Side-chain edits in a nanobody modelled against a bacterial cytoplasmic protein

Target sequence (possibly one domain of the protein): MFEKEDLLKLARMPMPFGKYSGRVLIDLPEEYLLWFARKGFPEGELGRLLQLALEIHIHGLTEIIKPLKRHE

Starting nanobody sequence: EVQLVESGGGLVQPGGSLRLSCAASGRIGSIFLSGWFRQAPGKGRELVASIDSEENREYYPDSVEGRFTISRDNAKRMVYLQMNSLRAEDTAVYYCAAFIETTGGSAALYWGQGTQVTVSS

Predicted starting complex, target first:
Amino acid sequence: MFEKEDLLKLARMPMPFGKYSGRVLIDLPEEYLLWFARKGFPEGELGRLLQLALEIHIHGLTEIIKPLKRHE
Amino acid sequence: EVQLVESGGGLVQPGGSLRLSCAASGRIGSIFLSGWFRQAPGKGRELVASIDSEENREYYPDSVEGRFTISRDNAKRMVYLQMNSLRAEDTAVYYCAAFIETTGGSAALYWGQGTQVTVSS
Repeated sequence: MFEKEDLLKLARMPMPFGKYSGRVLIDLPEEYLLWFARKGFPEGELGRLLQLALEIHIHGLTEIIKPLKRHE
Repeated sequence: EVQLVESGGGLVQPGGSLRLSCAASGRIGSIFLSGWFRQAPGKGRELVASIDSEENREYYPDSVEGRFTISRDNAKRMVYLQMNSLRAEDTAVYYCAAFIETTGGSAALYWGQGTQVTVSS
């Protein structure tokens, strides 16, 4: 279970640190998300969102959320 | 107790059209993101259309853009896929999926059972 706002954040929130700082969370590479799964996700909201992002990637669902991305 | 049920699949000739429907039922507060996926034998599942409920933005992969159109009717809790100019490679089981917030406030991804679309001479 998750909240409706979590999907909006996945589609819009930038990664706040690390190798892909600034990249929208759902666009983080699956390998990078798997690395967090092996080493431990950050605590709090970011960790929860990264877990959701990984779940969406593993199930091949990343493209369903494209309508939620910001206009450029 | 949220359920998604697809209908409208069947056998059609190349170049033909079909319209798929997806009915949502149960303790639905809102449907905020919907899509159609397909899976051909021996292949992975792929998205063919998605639409959000706020701005009705649509997304299609290149393989179906211009041929398929997603739409929705929130009052009826329905999501549709209009498929035109069908080709043999469109043959697959088509699944409706939706991110739904229940009346209890929790959100989850829900899937239908799938409907077979066969495009054949």

The site comprised the target's N-terminal residues M1 to E3, the helical residues K4, L7 and L8, and a stretch from H59 to H71 that included a largely nonpolar helical face (L61, I64, I65, P67, L68). The binder's CDR3 lay against the N-terminus, its CDR2 mainly along E63 to H71, and its CDR1 between them, with framework residues covering L61 and I64. All structures and changes in binding were computed, not measured. Numbering is sequential along each chain rather than by an antibody scheme. Edits always refer to the binder, and each mutant was compared with the working design, the best obtained up to that point.

(1) Incorporating F32->L + S34->A was predicted to reduce affinity greatly. In CDR1, F32 had rested against target K4 and L7, whereas S34 only grazed target I64. The mutant could not be placed reliably on the target. Leucine may have been too small to replace the ring, although the edits were not separated.

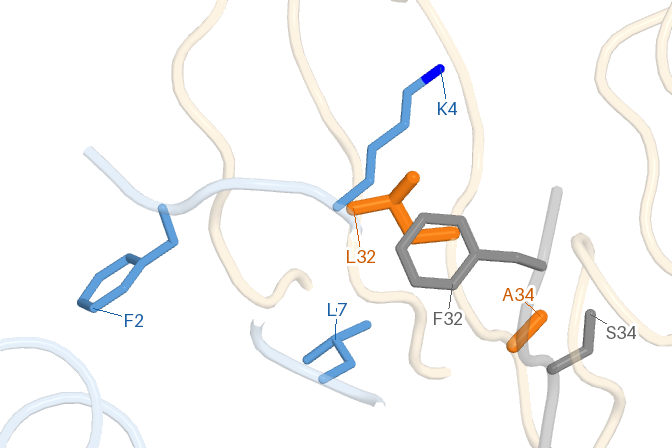
F32->L + S34->A near target F2, K4 and L7, with old side chains in gray, new ones in orange and target residues in blue. Only one of the repeated predictions is pictured each time, with dashes for its possible hydrogen bonds; some don't hold up in repeat predictions, and the text doesn't count them.

(2) F99->W + A108->S + L109->I seemed, in the model, to diminish affinity sharply, and no dependable complex emerged. In CDR3, F99 had bridged target F2, L7 and I64, L109 had covered target L61, and A108 had brushed target F2. A larger ring or an altered branch point could have spoiled this nonpolar fit.

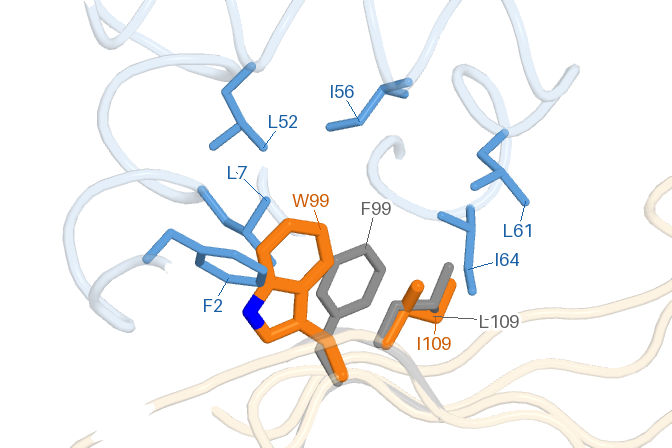
F99->W + L109->I overlaid on the working design's pose, near target F2, L7, L61 and I64.

(3) The G35->R + E54->F mutant was expected to bind far less tightly than the working design. Its position on the target was uncertain. Arginine introduced a long, charged side chain where glycine had just reached the nonpolar target I64, and phenylalanine removed the charge behind E54's salt bridge to target K4.

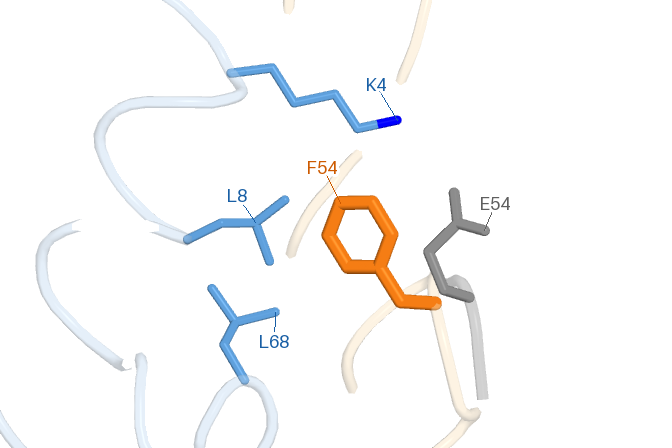
E54->F overlaid on the working design's pose, near target K4, L8 and L68.

(4) In the L33->F + L109->A mutant, the binder's predicted hold was much weaker, with no well-defined binding mode. L33 had nestled among target I64, I65, P67 and L68, where a ring may have been too bulky. Alanine probably also left target L61 less covered.

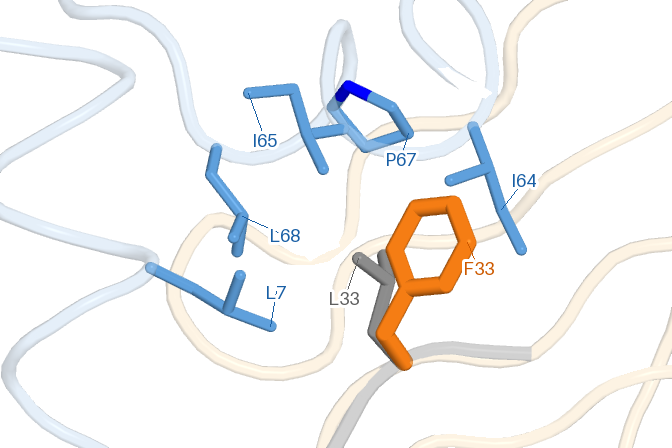
L33->F overlaid on the working design's pose, near target I64, I65, P67 and L68.

(5) The binder with F32->D + E55->L + S106->F was a far weaker predicted hit and gave no trustworthy complex. Aspartate put a charge where F32 had met target L7, plausibly a poor exchange despite the neighboring K4. Leucine could not retain E55's hydrogen bond to target H71, and a ring replaced the small serine beside target M1.

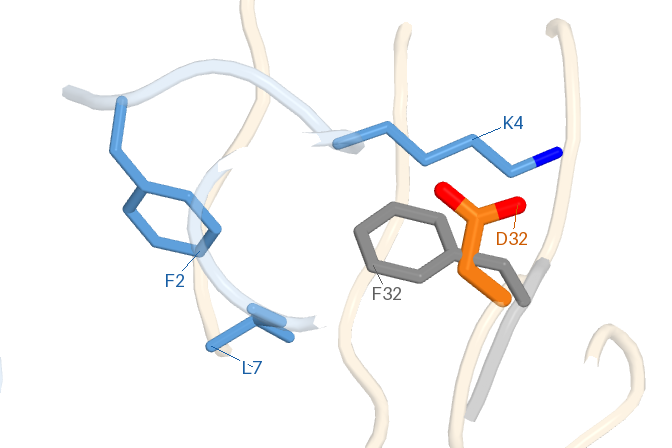
F32->D overlaid on the working design's pose, near target F2, K4 and L7.

(6) Predicted affinity after R57->T + F99->K was greatly reduced, and the mutant's placement was unresolved. R57 had lain against target P67 and H71, hydrogen-bonding to H71 and the K69 backbone. Lysine at 99 brought a charge toward target F2, L7 and I64, nonpolar residues unlikely to compensate for its loss of water.

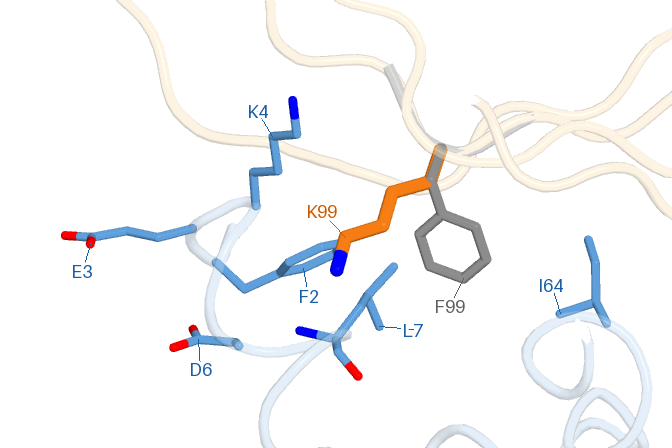
F99->K overlaid on the working design's pose, near target F2, L7 and I64.

(7) Incorporating L33->Y + Y59->E was predicted to lower affinity severely, leaving no credible complex. Position 33 again received a large ring. Y59 had hydrogen-bonded to target E63 and lain along E63, K66 and P67, so glutamate sacrificed an aromatic surface and may have been repelled by E63.

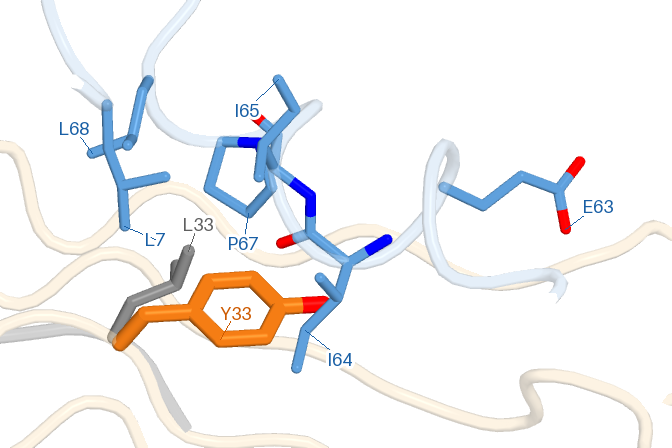
L33->Y overlaid on the working design's pose, near target I64, I65, P67 and L68.

(8) S53->F + R57->N appeared to enhance predicted affinity greatly, and this mutant became the working design. Neither residue at 53 made a lasting target contact. N57 still lay against target P67 and H71 but lacked arginine's hydrogen bonds. Elsewhere, binder F32 reached target L68, S50 bonded to the E63 backbone and E101 met K4, while binder E55 lost its bond to H71 and F37 and A107 lost some packing. The interface may have settled differently, but contacts at the edited positions did not explain the gain.

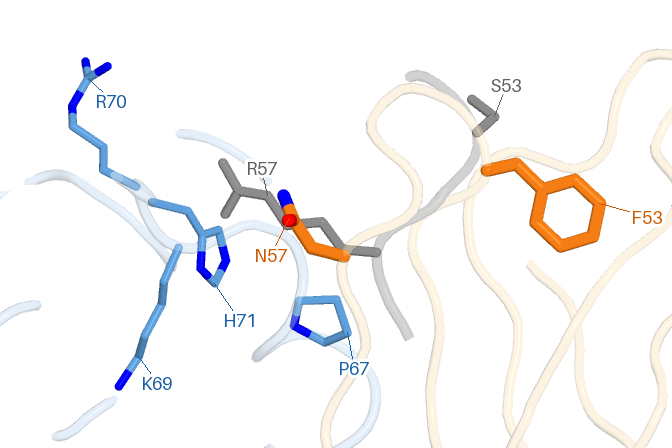
S53->F + R57->N, with target P67, K69, R70 and H71.

(9) The L33->R + S34->E mutant was expected to bind far less tightly, and it could not be positioned with confidence. Both edits introduced charges near target I64, with arginine replacing a leucine that had also touched I65, P67 and L68. This nonpolar patch probably offered neither charge a partner.

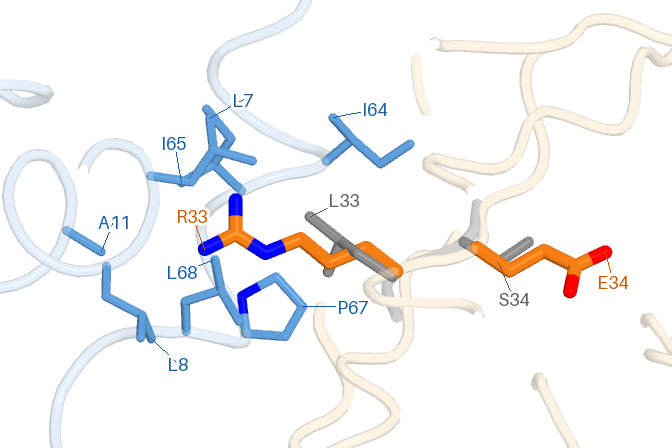
L33->R + S34->E overlaid on the working design's pose, near target I64, I65, P67 and L68.

(10) In the G105->I + A107->Y + L109->F mutant, the modelled hold was weaker. Y107 kept its backbone hydrogen bond to target F2 and added packing against F2 and K4, while F109 spread from target L61 to F2, E55 and H59. However, I105 exchanged glycine's backbone bond to target K4 for contact with E3, and binder L47, S50 and D52 lost interactions with target I64, E63 and P67, respectively. The added bulk may have disturbed the wider fit.

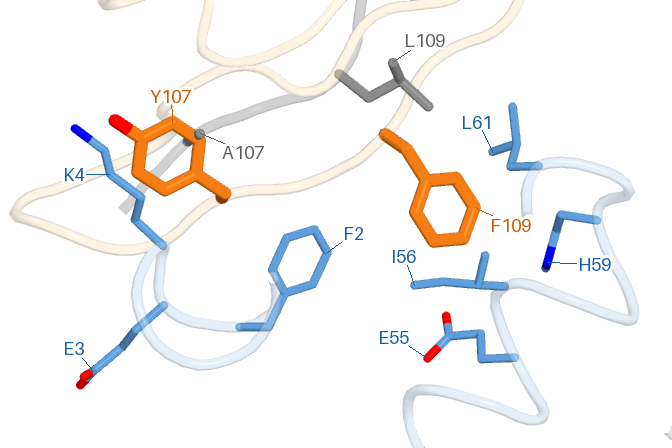
A107->Y + L109->F, with target F2, K4, E55, H59 and L61.

(11) The binder with D52->E + S106->I + A107->L was a stronger predicted hit and replaced the working design. E52 touched target P67 and L68, as aspartate had. I106 lay against target M1 and E3, giving up serine's hydrogen bond to E3. L107 preserved the backbone bond to target F2 and added packing against F2 and K4. Better nonpolar coverage of the N-terminus plausibly outweighed the loss of binder E54's salt bridge to K4, though no edit was isolated.

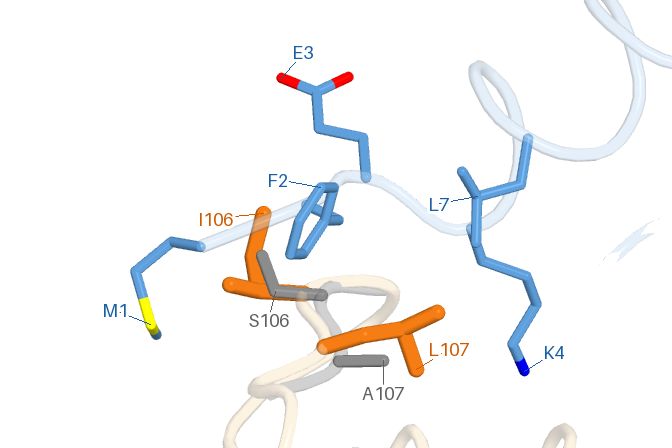
S106->I + A107->L, with target M1, F2, E3, K4 and L7.

(12) Computed affinity after E52->D + F99->I + G105->A was reduced. D52 retained target L68 but not P67, I99 retained target L7 and I64 but not F2, and A105 lacked the backbone bond to target K4. Both replacements for glycine had thus lost that bond, suggesting that the loop needed its small size or flexibility.

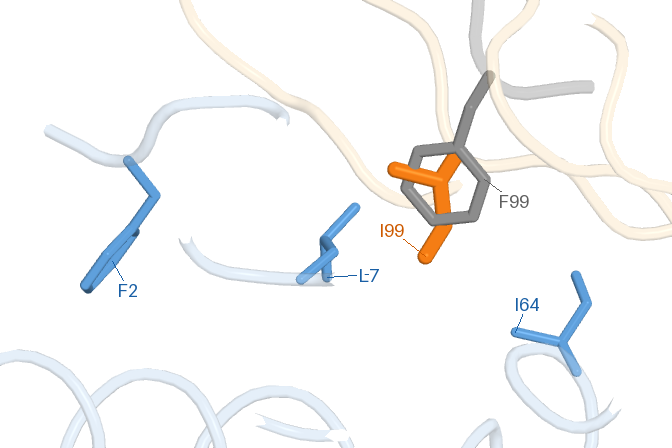
F99->I, with target F2, L7 and I64.

(13) Incorporating L33->V + T102->I was predicted to boost affinity, and both edits were carried into the working design. Valine only grazed target I64, relinquishing leucine's broad contact, while I102 touched target M1 as threonine had. Binder L107 also reached target L7. Isoleucine may have suited the nonpolar methionine better, or valine may have let the chains settle, but the contacts alone did not account for the improvement.

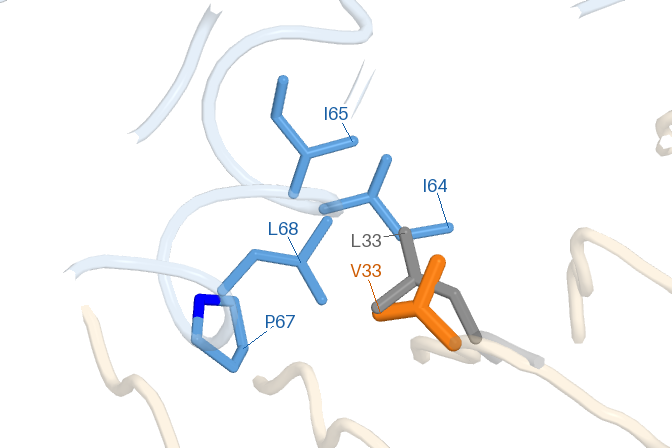
L33->V, with target I64, I65, P67 and L68.

(14) F32->K + Y59->R seemed to diminish predicted affinity drastically, and no reliable arrangement was found. F32 had by then spanned target K4, L7, L8 and L68, a mostly nonpolar surface whose one charge would be expected to repel lysine. Arginine removed the tyrosine ring lying along target E63, K66 and P67.

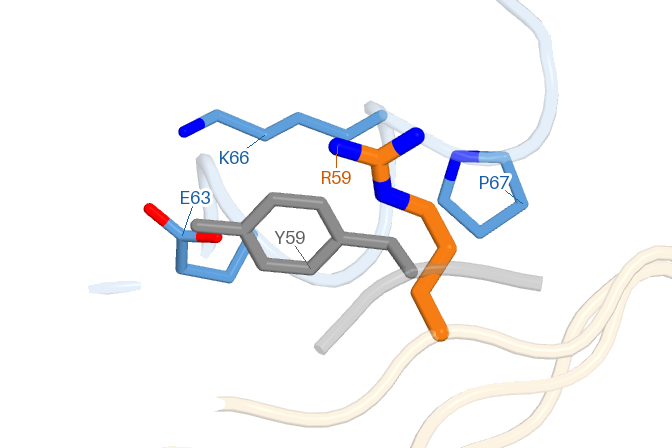
Y59->R, with target E63, K66 and P67.

(15) The Y59->R + L107->Y mutant was expected to bind much less tightly. R59 touched target K66 and P67 but, despite its complementary charge, lost tyrosine's hydrogen bond and packing with E63. Y107 kept the backbone bond to target F2 and contact with K4, yet lacked leucine's packing against F2 and L7. Binder E101 also lost a salt bridge to target K4. Both new side chains apparently fitted less well.

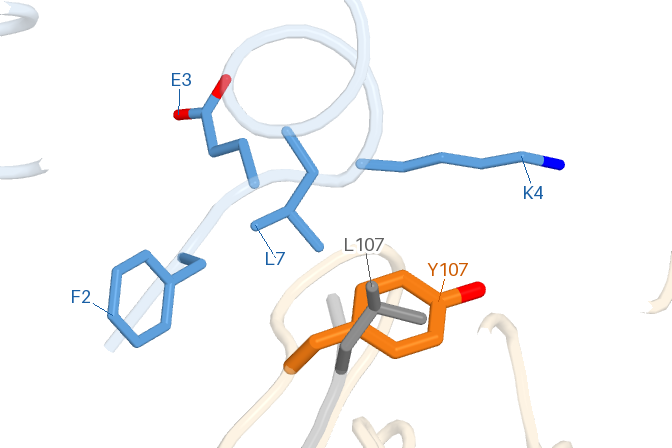
L107->Y, with target F2, E3, K4 and L7.

(16) In the F99->Q + L107->W + L109->M mutant, the predicted hold was far weaker. The polar Q99 no longer reached target I64. W107 kept its backbone bond but lay against target E3 and K4 instead of packing with F2 and L7, so a ring again seemed a poor substitute for leucine. M109 added target F2 and I64 to its L61 contact, but binder S50 and Y59 both lost hydrogen bonds to target E63.

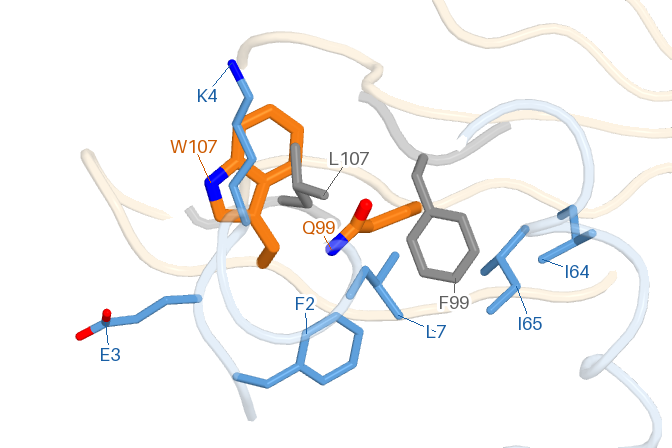
F99->Q + L107->W, with target F2, E3, K4, L7 and I64.

(17) The binder with G35->P + L109->I was a much weaker predicted hit. P35 made fuller contact with target I64 than glycine had, but binder L47 and S50 lost theirs, and I109 only skimmed target L61, F2 and I64. Proline may have distorted the strand or displaced its neighbors, and isoleucine may have lacked leucine's reach.

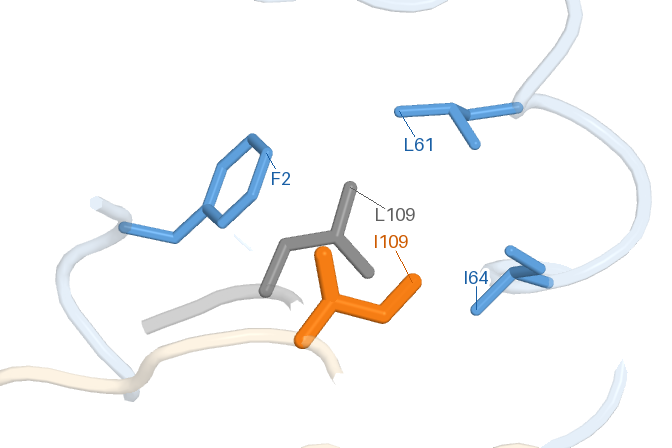
L109->I, with target F2, L61 and I64.

The best design overall was mutant 13, carrying L33->V + D52->E + S53->F + R57->N + T102->I + S106->I + A107->L. It was predicted to bind far better than the starting nanobody, with a confidently modelled interface.

Final sequence: EVQLVESGGGLVQPGGSLRLSCAASGRIGSIFVSGWFRQAPGKGRELVASIEFEENNEYYPDSVEGRFTISRDNAKRMVYLQMNSLRAEDTAVYYCAAFIEITGGILALYWGQGTQVTVSS

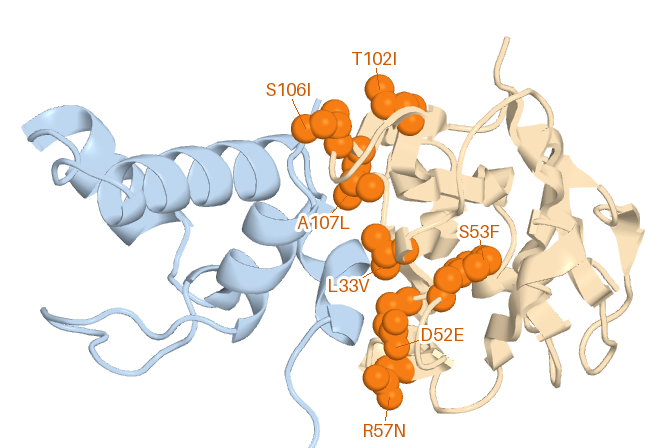
The final complex, with the target in pale blue, the binder in pale orange and side chains that differ from the start as orange spheres.

Because edits were always combined, preferences at single positions remained inferences. The predictions favored a nonpolar core, with binder F32 against target K4, L7, L8 and L68, F99 against F2, L7 and I64, and L109 and W111 over L61. At the target's N-terminus they favored aliphatic side chains (binder I102, I106 and L107), backbone hydrogen bonds from G105 and L107 to K4 and F2, and an acidic partner for K4, finally E101. Along target E63 to H71 they favored binder Y59 for both its ring and its hydroxyl, supported by F37, L47, S50, E52 and N57.

The predictions argued against charges facing the nonpolar core, side chains larger than leucine at binder position 33, aromatic rings at 107, and replacement of binder F32, G35, Y59, F99, G105 or L109. Extra contacts at one position were no advantage in mutants that gave up packing or hydrogen bonds around target E63 and I64.